Substitutions in a minibinder against TsaE

The target is the tRNA threonylcarbamoyladenosine biosynthesis protein TsaE from a Gammaproteobacteria bacterium.

Target sequence: MTSSYLHTYYYLSDTFHYTKIFNKINFKRGSSVIIYLHGQVGAGKTTFVKTYLNYLEKNSEITSPTFSLINEYTMKDIKIFHYDLYRISSVKELYEIGIDYYFEQEGLHFIEWPDKFINELPAASFAIHFKLLDNSRLIKISQKK

Starting binder sequence: EPKYVIVQVINEDGKPLTFQVPAVEADDELDRMKQILKEILKELKERGLEDFLKFIKLKILKYIN

Backbone model:
């Protein structure tokens, strides 16, 4: 069974152009929204999330979840969870960090490196593929219809 | 299943250019993204946006070859 997705490609010459697409993409399409972030190291996944958080509320203390695995934020009326699953090696380890507790919470869930655990993660509302092209990026945003 | 995908090109001055290109079939996402870049260049050429085409092509040529 295939889900229908709307695909939009963005060619961005610079990473701070991300703000130009945030108001075109309404991530809040319900009480809980799952956003997969795909791409190689350095492709702009973490920067995308950090830029979005700053777009919502400037001067927030925003850190990478690479070592903490999960960071959570409350930005005004929006709860946001930022996951980096790169260092998780097994499904057992995924559950040992308490992933279920976080996924049950309402909010936006940005998940970096979802591929190894696609069958254990909630279905995506959005999937974003990042490709770095010298100093520009091609980004594919797939939105579940 | 869609015949076309939406493309938005955001250049250095921040003005978006929005159009559609044919959807492409590919074995993996990297190859699909390469083919979409070729379609973007083709559409820019067909619209006569030669100066913009030159800048974009130079940035991505080694990726699509």
């Amino acid at each position: 069974m295939t889900s229908s997705y709307l695909h939009t490609y963005y060619y961005l010459s610079d990473t701070f152009h991300y703000t130009k697409i945030f108001n075109k993409i309404n991530f809040k399409r319900g009480s809980s929204v799952i956003i997969y972030l795909h791409g190689q190291v350095g492709a702009g996944k973490t920067t995308f999330v950090k830029t979005y958080l700053n777009y919502l509320e400037k001067n927030s203390e925003i850190t990478s979840p690479t070592f903490s695995l999960i960071n959570e934020y409350t930005m005004k009326d929006i709860k946001i969870f930022h996951y980096d699953l790169y260092r998780i090696s097994s499904v057992k380890e995924l559950y040992e960090i308490g992933i279920d507790y976080y996924f049950e919470q309402e909010g936006l869930h940005f998940i970096e490196w979802p591929d190894k655990f696609i069958n254990e993660l909630p279905a995506a509302s959005f999937a974003i593929h990042f490709k770095l092209l010298d100093n520009s990026r091609l980004i594919k945003i797939s939105q579940k219809k | 299943e869609p015949k076309y995908v939406i493309v938005q090109v955001i250049n250095e001055d921040g003005k978006p250019l929005t159009f559609q290109v044919p959807a492409v079939e590919a074995d993996d996402e990297l190859d699909r993204m390469k083919q979409i870049l070729k379609e973007i260049l083709k559409e820019l050429k067909e619209r006569g946006l030669e100066d913009f085409l030159k800048f974009i092509k130079l940035k991505i040529l080694k990726y699509i070859n």

Nothing here is measured in a lab: every structure and every outcome is a computed prediction.

Trial 1. The starting binder is the reference, the best design so far. With Val5 to Thr, Glu12 to Lys and Lys62 to Arg, is it predicted to bind at least as well?

Result: Yes, it matches the reference, which stays. Thr5 rests on target Tyr9 as valine did. In the binder's loop, Lys12 turns glancing contacts with target Ser13 and His17 into backbone hydrogen bonds, and Arg62 forms a salt bridge with target Asp134. The added bonds bring no net benefit.

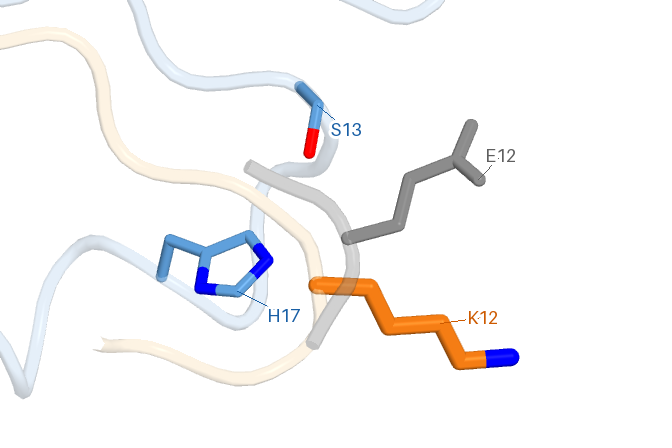
Glu12 to Lys beside target Ser13 and His17, with the old side chain gray, the new one orange and target residues blue. In every panel, a dashed line is a polar contact in that particular model; the text counts only contacts that most of the models share.

Trial 2. True or false: Ile6 to Tyr with Ile60 to Trp weakens predicted binding.

Result: True, it becomes weaker. In the reference, Ile6 on the first strand touches target Thr8 and pairs with the backbone of Tyr9, while Ile60 on the second helix meets target Tyr11 and Leu133. The variant has no reliable pose, so crowding by either ring is only a possibility.

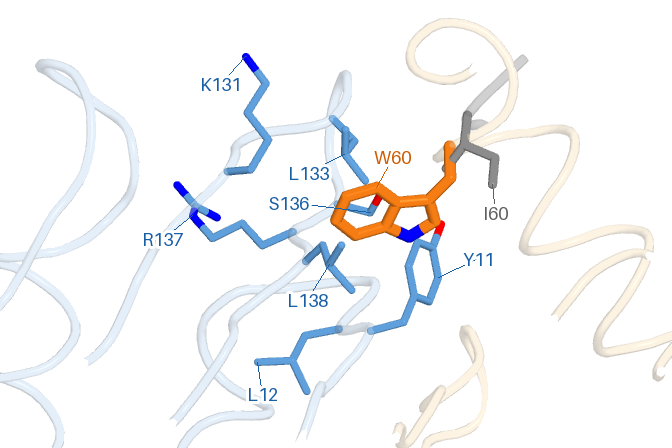
Ile60 to Trp, laid onto the reference pose, near target Tyr11, Lys131, Leu133 and Leu138.

Trial 3. With Glu29 to Tyr, would the binder be expected to lose grip?

Result: Yes, its predicted grip loosens greatly, and its placement becomes uncertain. Glu29, on the first helix, lies against target His129 and forms a salt bridge with Lys140. Tyrosine probably removes a useful negative charge near that lysine, and its bulk may also fit poorly.

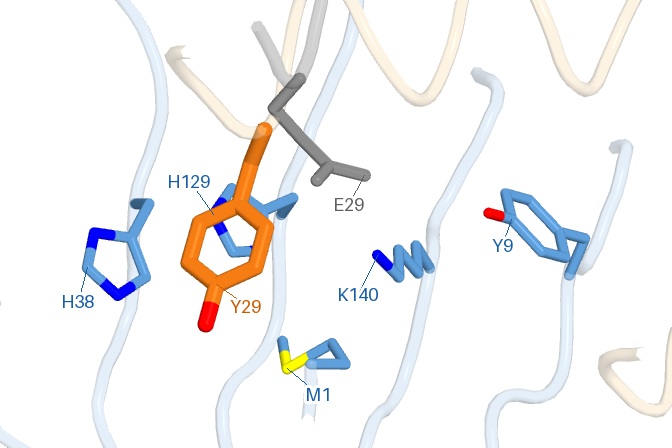
Glu29 to Tyr with target Tyr9, His129 and Lys140.

Trial 4. Is Arg32 to Glu with Tyr63 to Phe a gain, a loss or neutral for predicted binding?

Result: A large gain, and this becomes the reference. Arg32, on the first helix, held a positive charge near target Lys140. Glu32 instead forms a salt bridge with that lysine, taking over from binder Glu29, and hydrogen-bonds to target Tyr9. Phe63 keeps the tyrosine's contacts with target Lys131 and Leu133. Turning repulsion into attraction is the likelier explanation, though the substitutions come together.

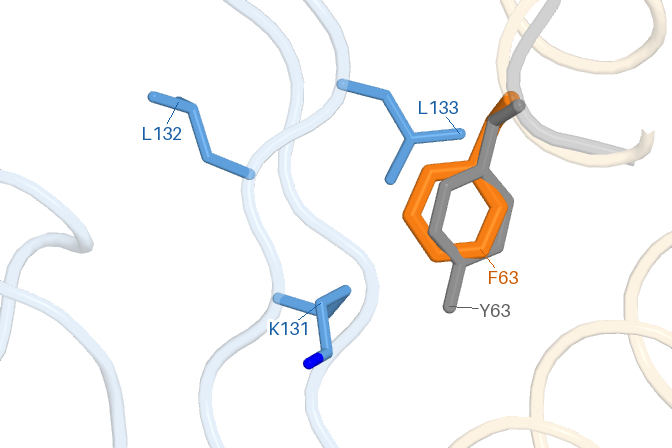
Tyr63 to Phe beside target Lys131, Leu132 and Leu133.

Trial 5. Do Val5 to Ile, Glu12 to Gln and Leu37 to Val improve predicted binding?

Result: No, they are a large step backward, with no dependable pose. In the reference, Val5 touches target Tyr9, Glu12 meets target Ser13, and Leu37 reaches from the first helix to target Tyr11, Leu133 and Leu138. Valine is shorter and less suited to a helix, so it may underfill that hydrophobic patch, but the blame cannot be assigned.

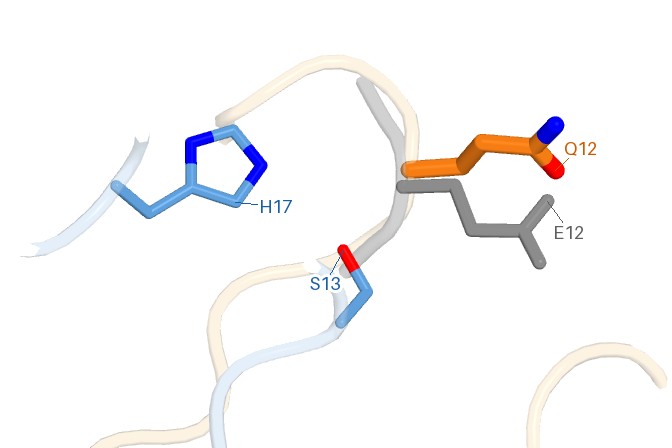
Glu12 to Gln near target Ser13 and His17.

Trial 6. Does the Glu32 to Pro variant at least equal the reference in predicted binding?

Result: No, it falls far short. The salt bridge to target Lys140 and the hydrogen bond to Tyr9 disappear, and Pro32 makes no lasting contact. Proline also lacks the backbone NH that a helix uses, so distortion may compound the lost charge.

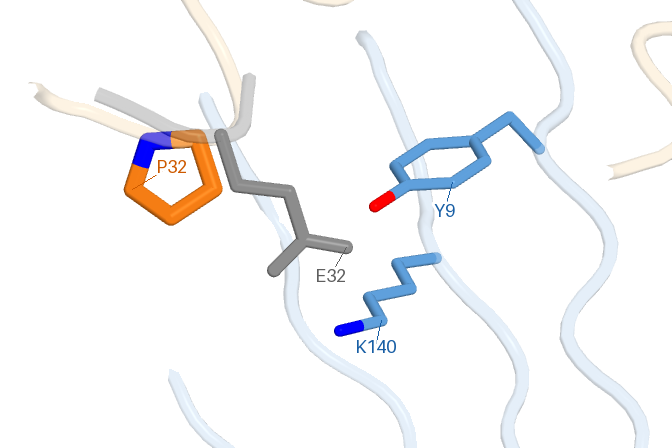
Glu32 to Pro with target Tyr9 and Lys140.

Trial 7. True or false: Asp13 to Pro, Leu37 to Ile and Ile56 to Val together weaken predicted binding.

Result: True, it becomes much weaker. Ile37 keeps target Leu133 and Leu138 but loses Tyr11, which Val56 still touches. Pro13 gives up a faint contact with target His17, and binder Ile10 and Asn11 lose backbone hydrogen bonds to target Ser13 and His17, respectively, despite some new contacts elsewhere. A reshaped loop and poorer hydrophobic fit could both contribute.

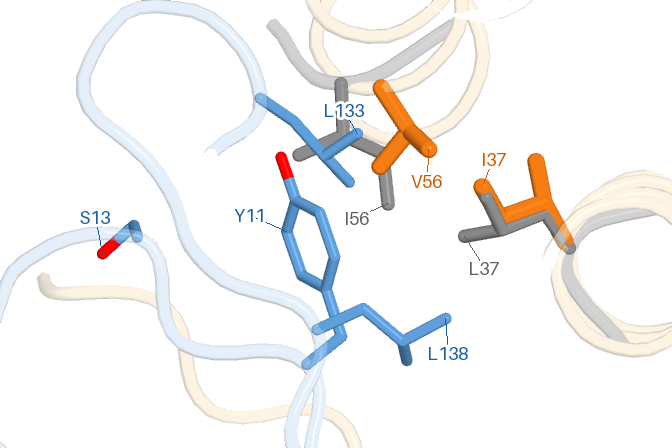
Leu37 to Ile and Ile56 to Val with target Tyr11, Ser13, Leu133 and Leu138.

Trial 8. Would Glu12 to Ser, Met33 to Trp and Lys59 to Ile be expected to loosen the binder's grip?

Result: No, its predicted grip tightens, and this becomes the reference. On the first helix, Trp33 keeps methionine's contacts with target His129, Lys131 and Leu138 and extends to Tyr9, Ile139 and Lys140. Ile59 trades hydrogen bonds to target Asn135 and Ser136 for packing against Leu133, while Ser12 retains a backbone bond to target Ser13. Broader nonpolar coverage plausibly helps, though no substitution is tested alone.

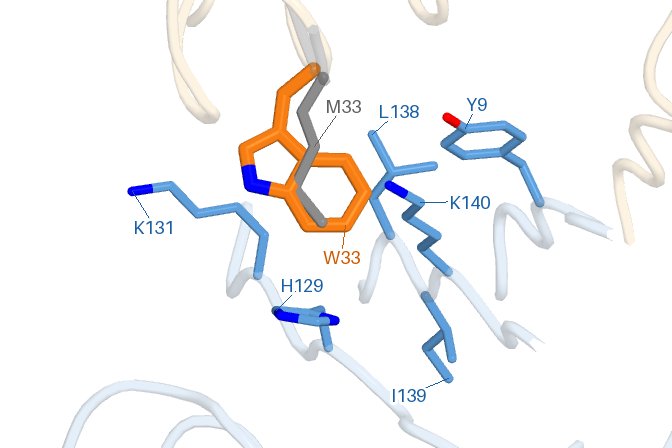
Met33 to Trp among target Tyr9, His129, Lys131, Leu138, Ile139 and Lys140.

Trial 9. How should Ile6 to Pro be labelled for predicted binding: gain, loss or neutral?

Result: Gain, and it is carried into the reference. Pro6 still touches target Thr8 and bonds to the backbone of Tyr9, presumably through its carbonyl, since proline has no NH to donate. Binder Val7 gains contact with target Tyr9, while binder Ile40 leaves target Tyr11. The ring may hold the strand in a shape suited to pairing.

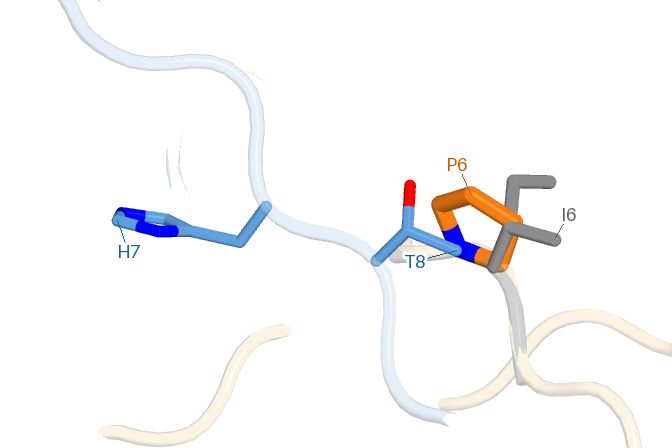
Ile6 to Pro beside target His7 and Thr8.

Trial 10. Is Ile56 to Val with Ile60 to Asn a predicted improvement on the reference?

Result: No, it is a step backward. Both second-helix positions still touch target Tyr11, and Asn60 adds a hydrogen bond to it and contact with Leu133. However, binder Lys62 loses its salt bridge to target Asp134, and the first strand loses contacts with target Tyr9 and Ser13. Smaller or more polar side chains may suit this hydrophobic surface less well.

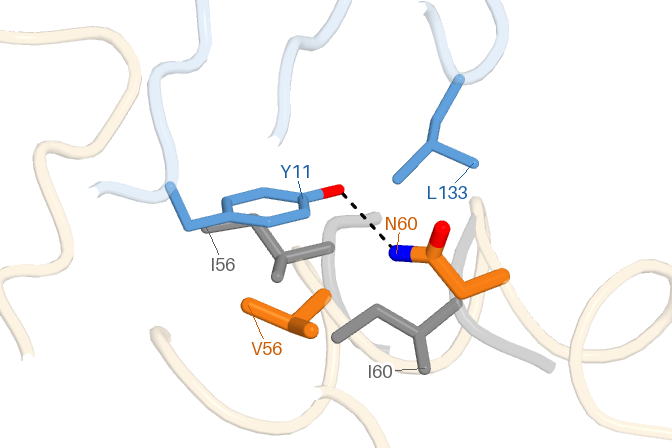
Ile60 to Asn and Ile56 to Val with target Tyr11 and Leu133.

Trial 11. Is Val21 to Ile predicted to bind at least as well as the reference?

Result: Yes, it matches it, and the reference stays. Neither residue at this second-strand position keeps contact with the target, which probably explains the tolerance. Some backbone bonds to target Ser13 drop out without evident cost.

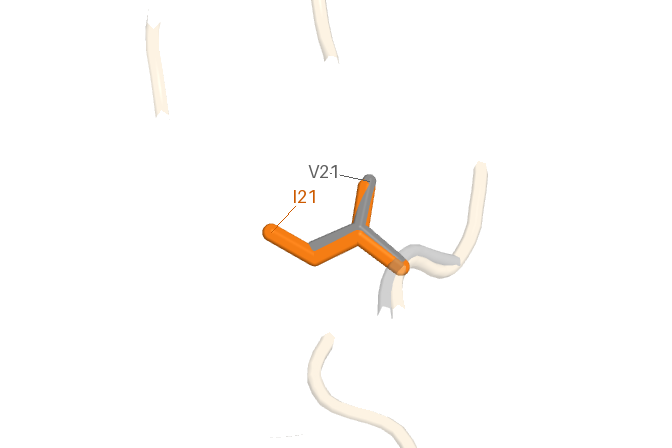
Val21 to Ile, with no target residue close enough to draw.

Trial 12. True or false: Phe55 to Trp weakens predicted binding.

Result: False; it barely shifts, and Phe55 is retained. Neither ring at this second-helix position steadily engages the target, so the extra aromatic surface apparently has nothing to grip.

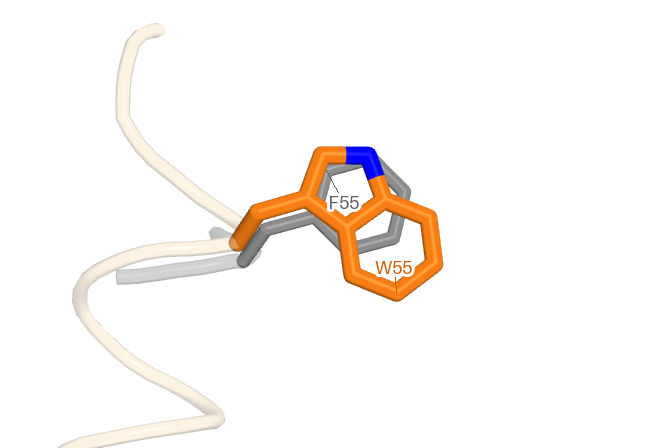
Phe55 to Trp, with no target residue near enough to show.

Trial 13. With Lys3 to Glu and Phe63 to Tyr, would the binder be expected to lose grip?

Result: No, its predicted grip stays about the same, and neither is kept. Position 3 remains clear of the target. Tyr63 keeps target Leu133 and hydrogen-bonds to Asp134, but loses Lys131. Either ring seems acceptable here, which points toward Glu32 as the main source of the gain in trial 4.

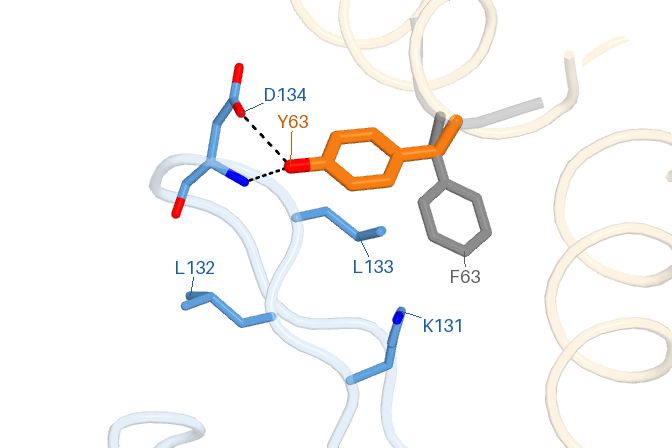
Phe63 to Tyr with target Lys131, Leu132, Leu133 and Asp134.

Trial 14. Is Ile10 to Val with Ile56 to Leu a predicted gain, a loss or neutral?

Result: A large loss. On the first strand, Val10 keeps the backbone pairing with target Tyr11 and Ser13 and still touches Leu12, His17 and Lys20. Leu56 still meets target Tyr11, although binder Ile60 no longer does. These modest changes do not explain so large a drop.

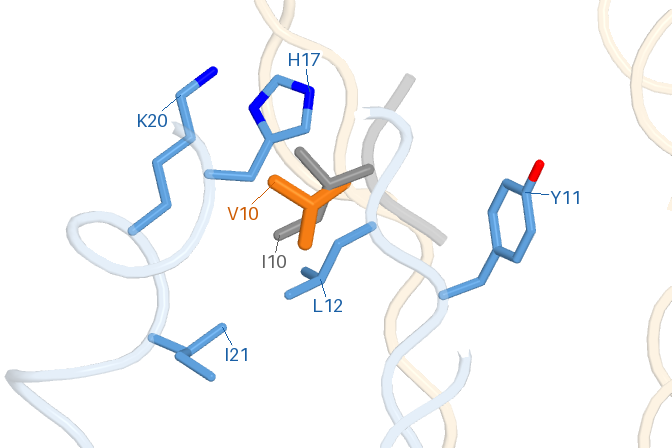
Ile10 to Val among target Tyr11, Leu12, His17, Lys20 and Ile21.

Trial 15. Does Ile56 to Leu alone improve predicted binding?

Result: No, it is a step backward. Leu56 touches target Tyr11, but binder Leu37 loses that residue, and the first strand loses contacts with target Tyr9 and Ser13. Leucine's different branching may disturb the surrounding fit. The drop is smaller than in trial 14, suggesting that shortening Ile10 adds a cost of its own.

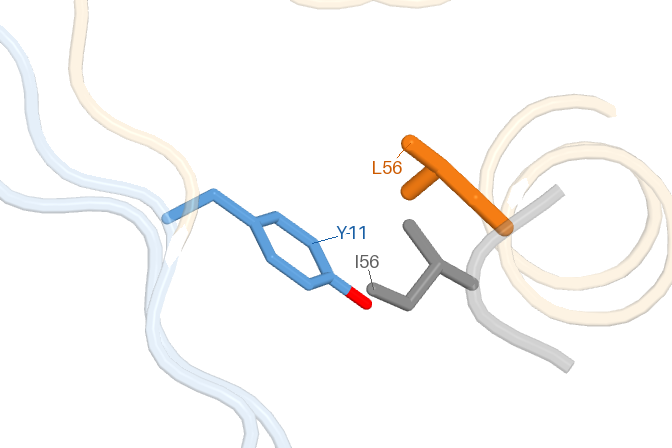
Ile56 to Leu beside target Tyr11.

Trial 16. Does Gln8 to Val at least equal the reference in predicted binding?

Result: Yes, it matches it, and Gln8 stays. Val8 preserves the backbone bonds to target Tyr9 and Tyr11 and the packing against Tyr10 and Lys24. This strand position seems to depend more on its backbone than on its side chain.

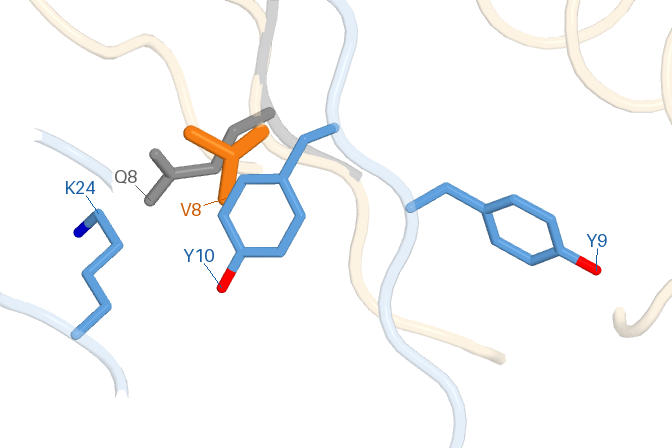
Gln8 to Val with target Tyr9, Tyr10 and Lys24.

The best design overall comes from trial 9 and carries Ile6 to Pro, Glu12 to Ser, Arg32 to Glu, Met33 to Trp, Lys59 to Ile and Tyr63 to Phe. Its modelled interface is confident, and it is predicted to bind far better than the starting binder.

Final binder sequence: EPKYVPVQVINSDGKPLTFQVPAVEADDELDEWKQILKEILKELKERGLEDFLKFIKLIILKFIN

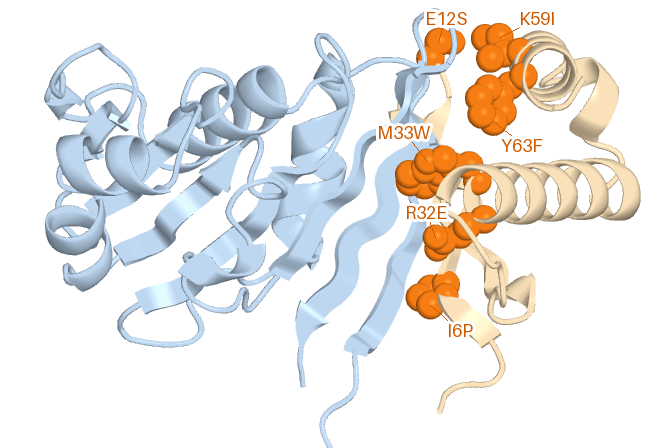
The final complex, with the target pale blue, the binder pale orange and side chains that differ from the start as orange spheres.

The predictions favor a binder whose first strand pairs with the target's backbone at Tyr9, Tyr11 and Ser13, with proline at binder position 6, isoleucine at 10 and either glutamine or valine at 8. On the first helix, they favor glutamate at 32 facing target Lys140 and Tyr9, and a broad tryptophan at 33. Binder Leu37, Ile56, Ile59, Ile60 and an aromatic ring at 63 cover the hydrophobic surface of target Tyr11, Leu133 and Leu138, though several of these choices are tested only in combination.

The predictions argue against a positive charge or no acidic partner near target Lys140, proline at binder position 32, and leucine at 56. Variants that shorten or reshape binder residues 10, 37 or 60 also fare worse, always alongside other substitutions. Added polar bonds alone are no promise of better predicted binding, and the larger side chains tried at 21 and 55, out of steady contact with the target, offer no benefit.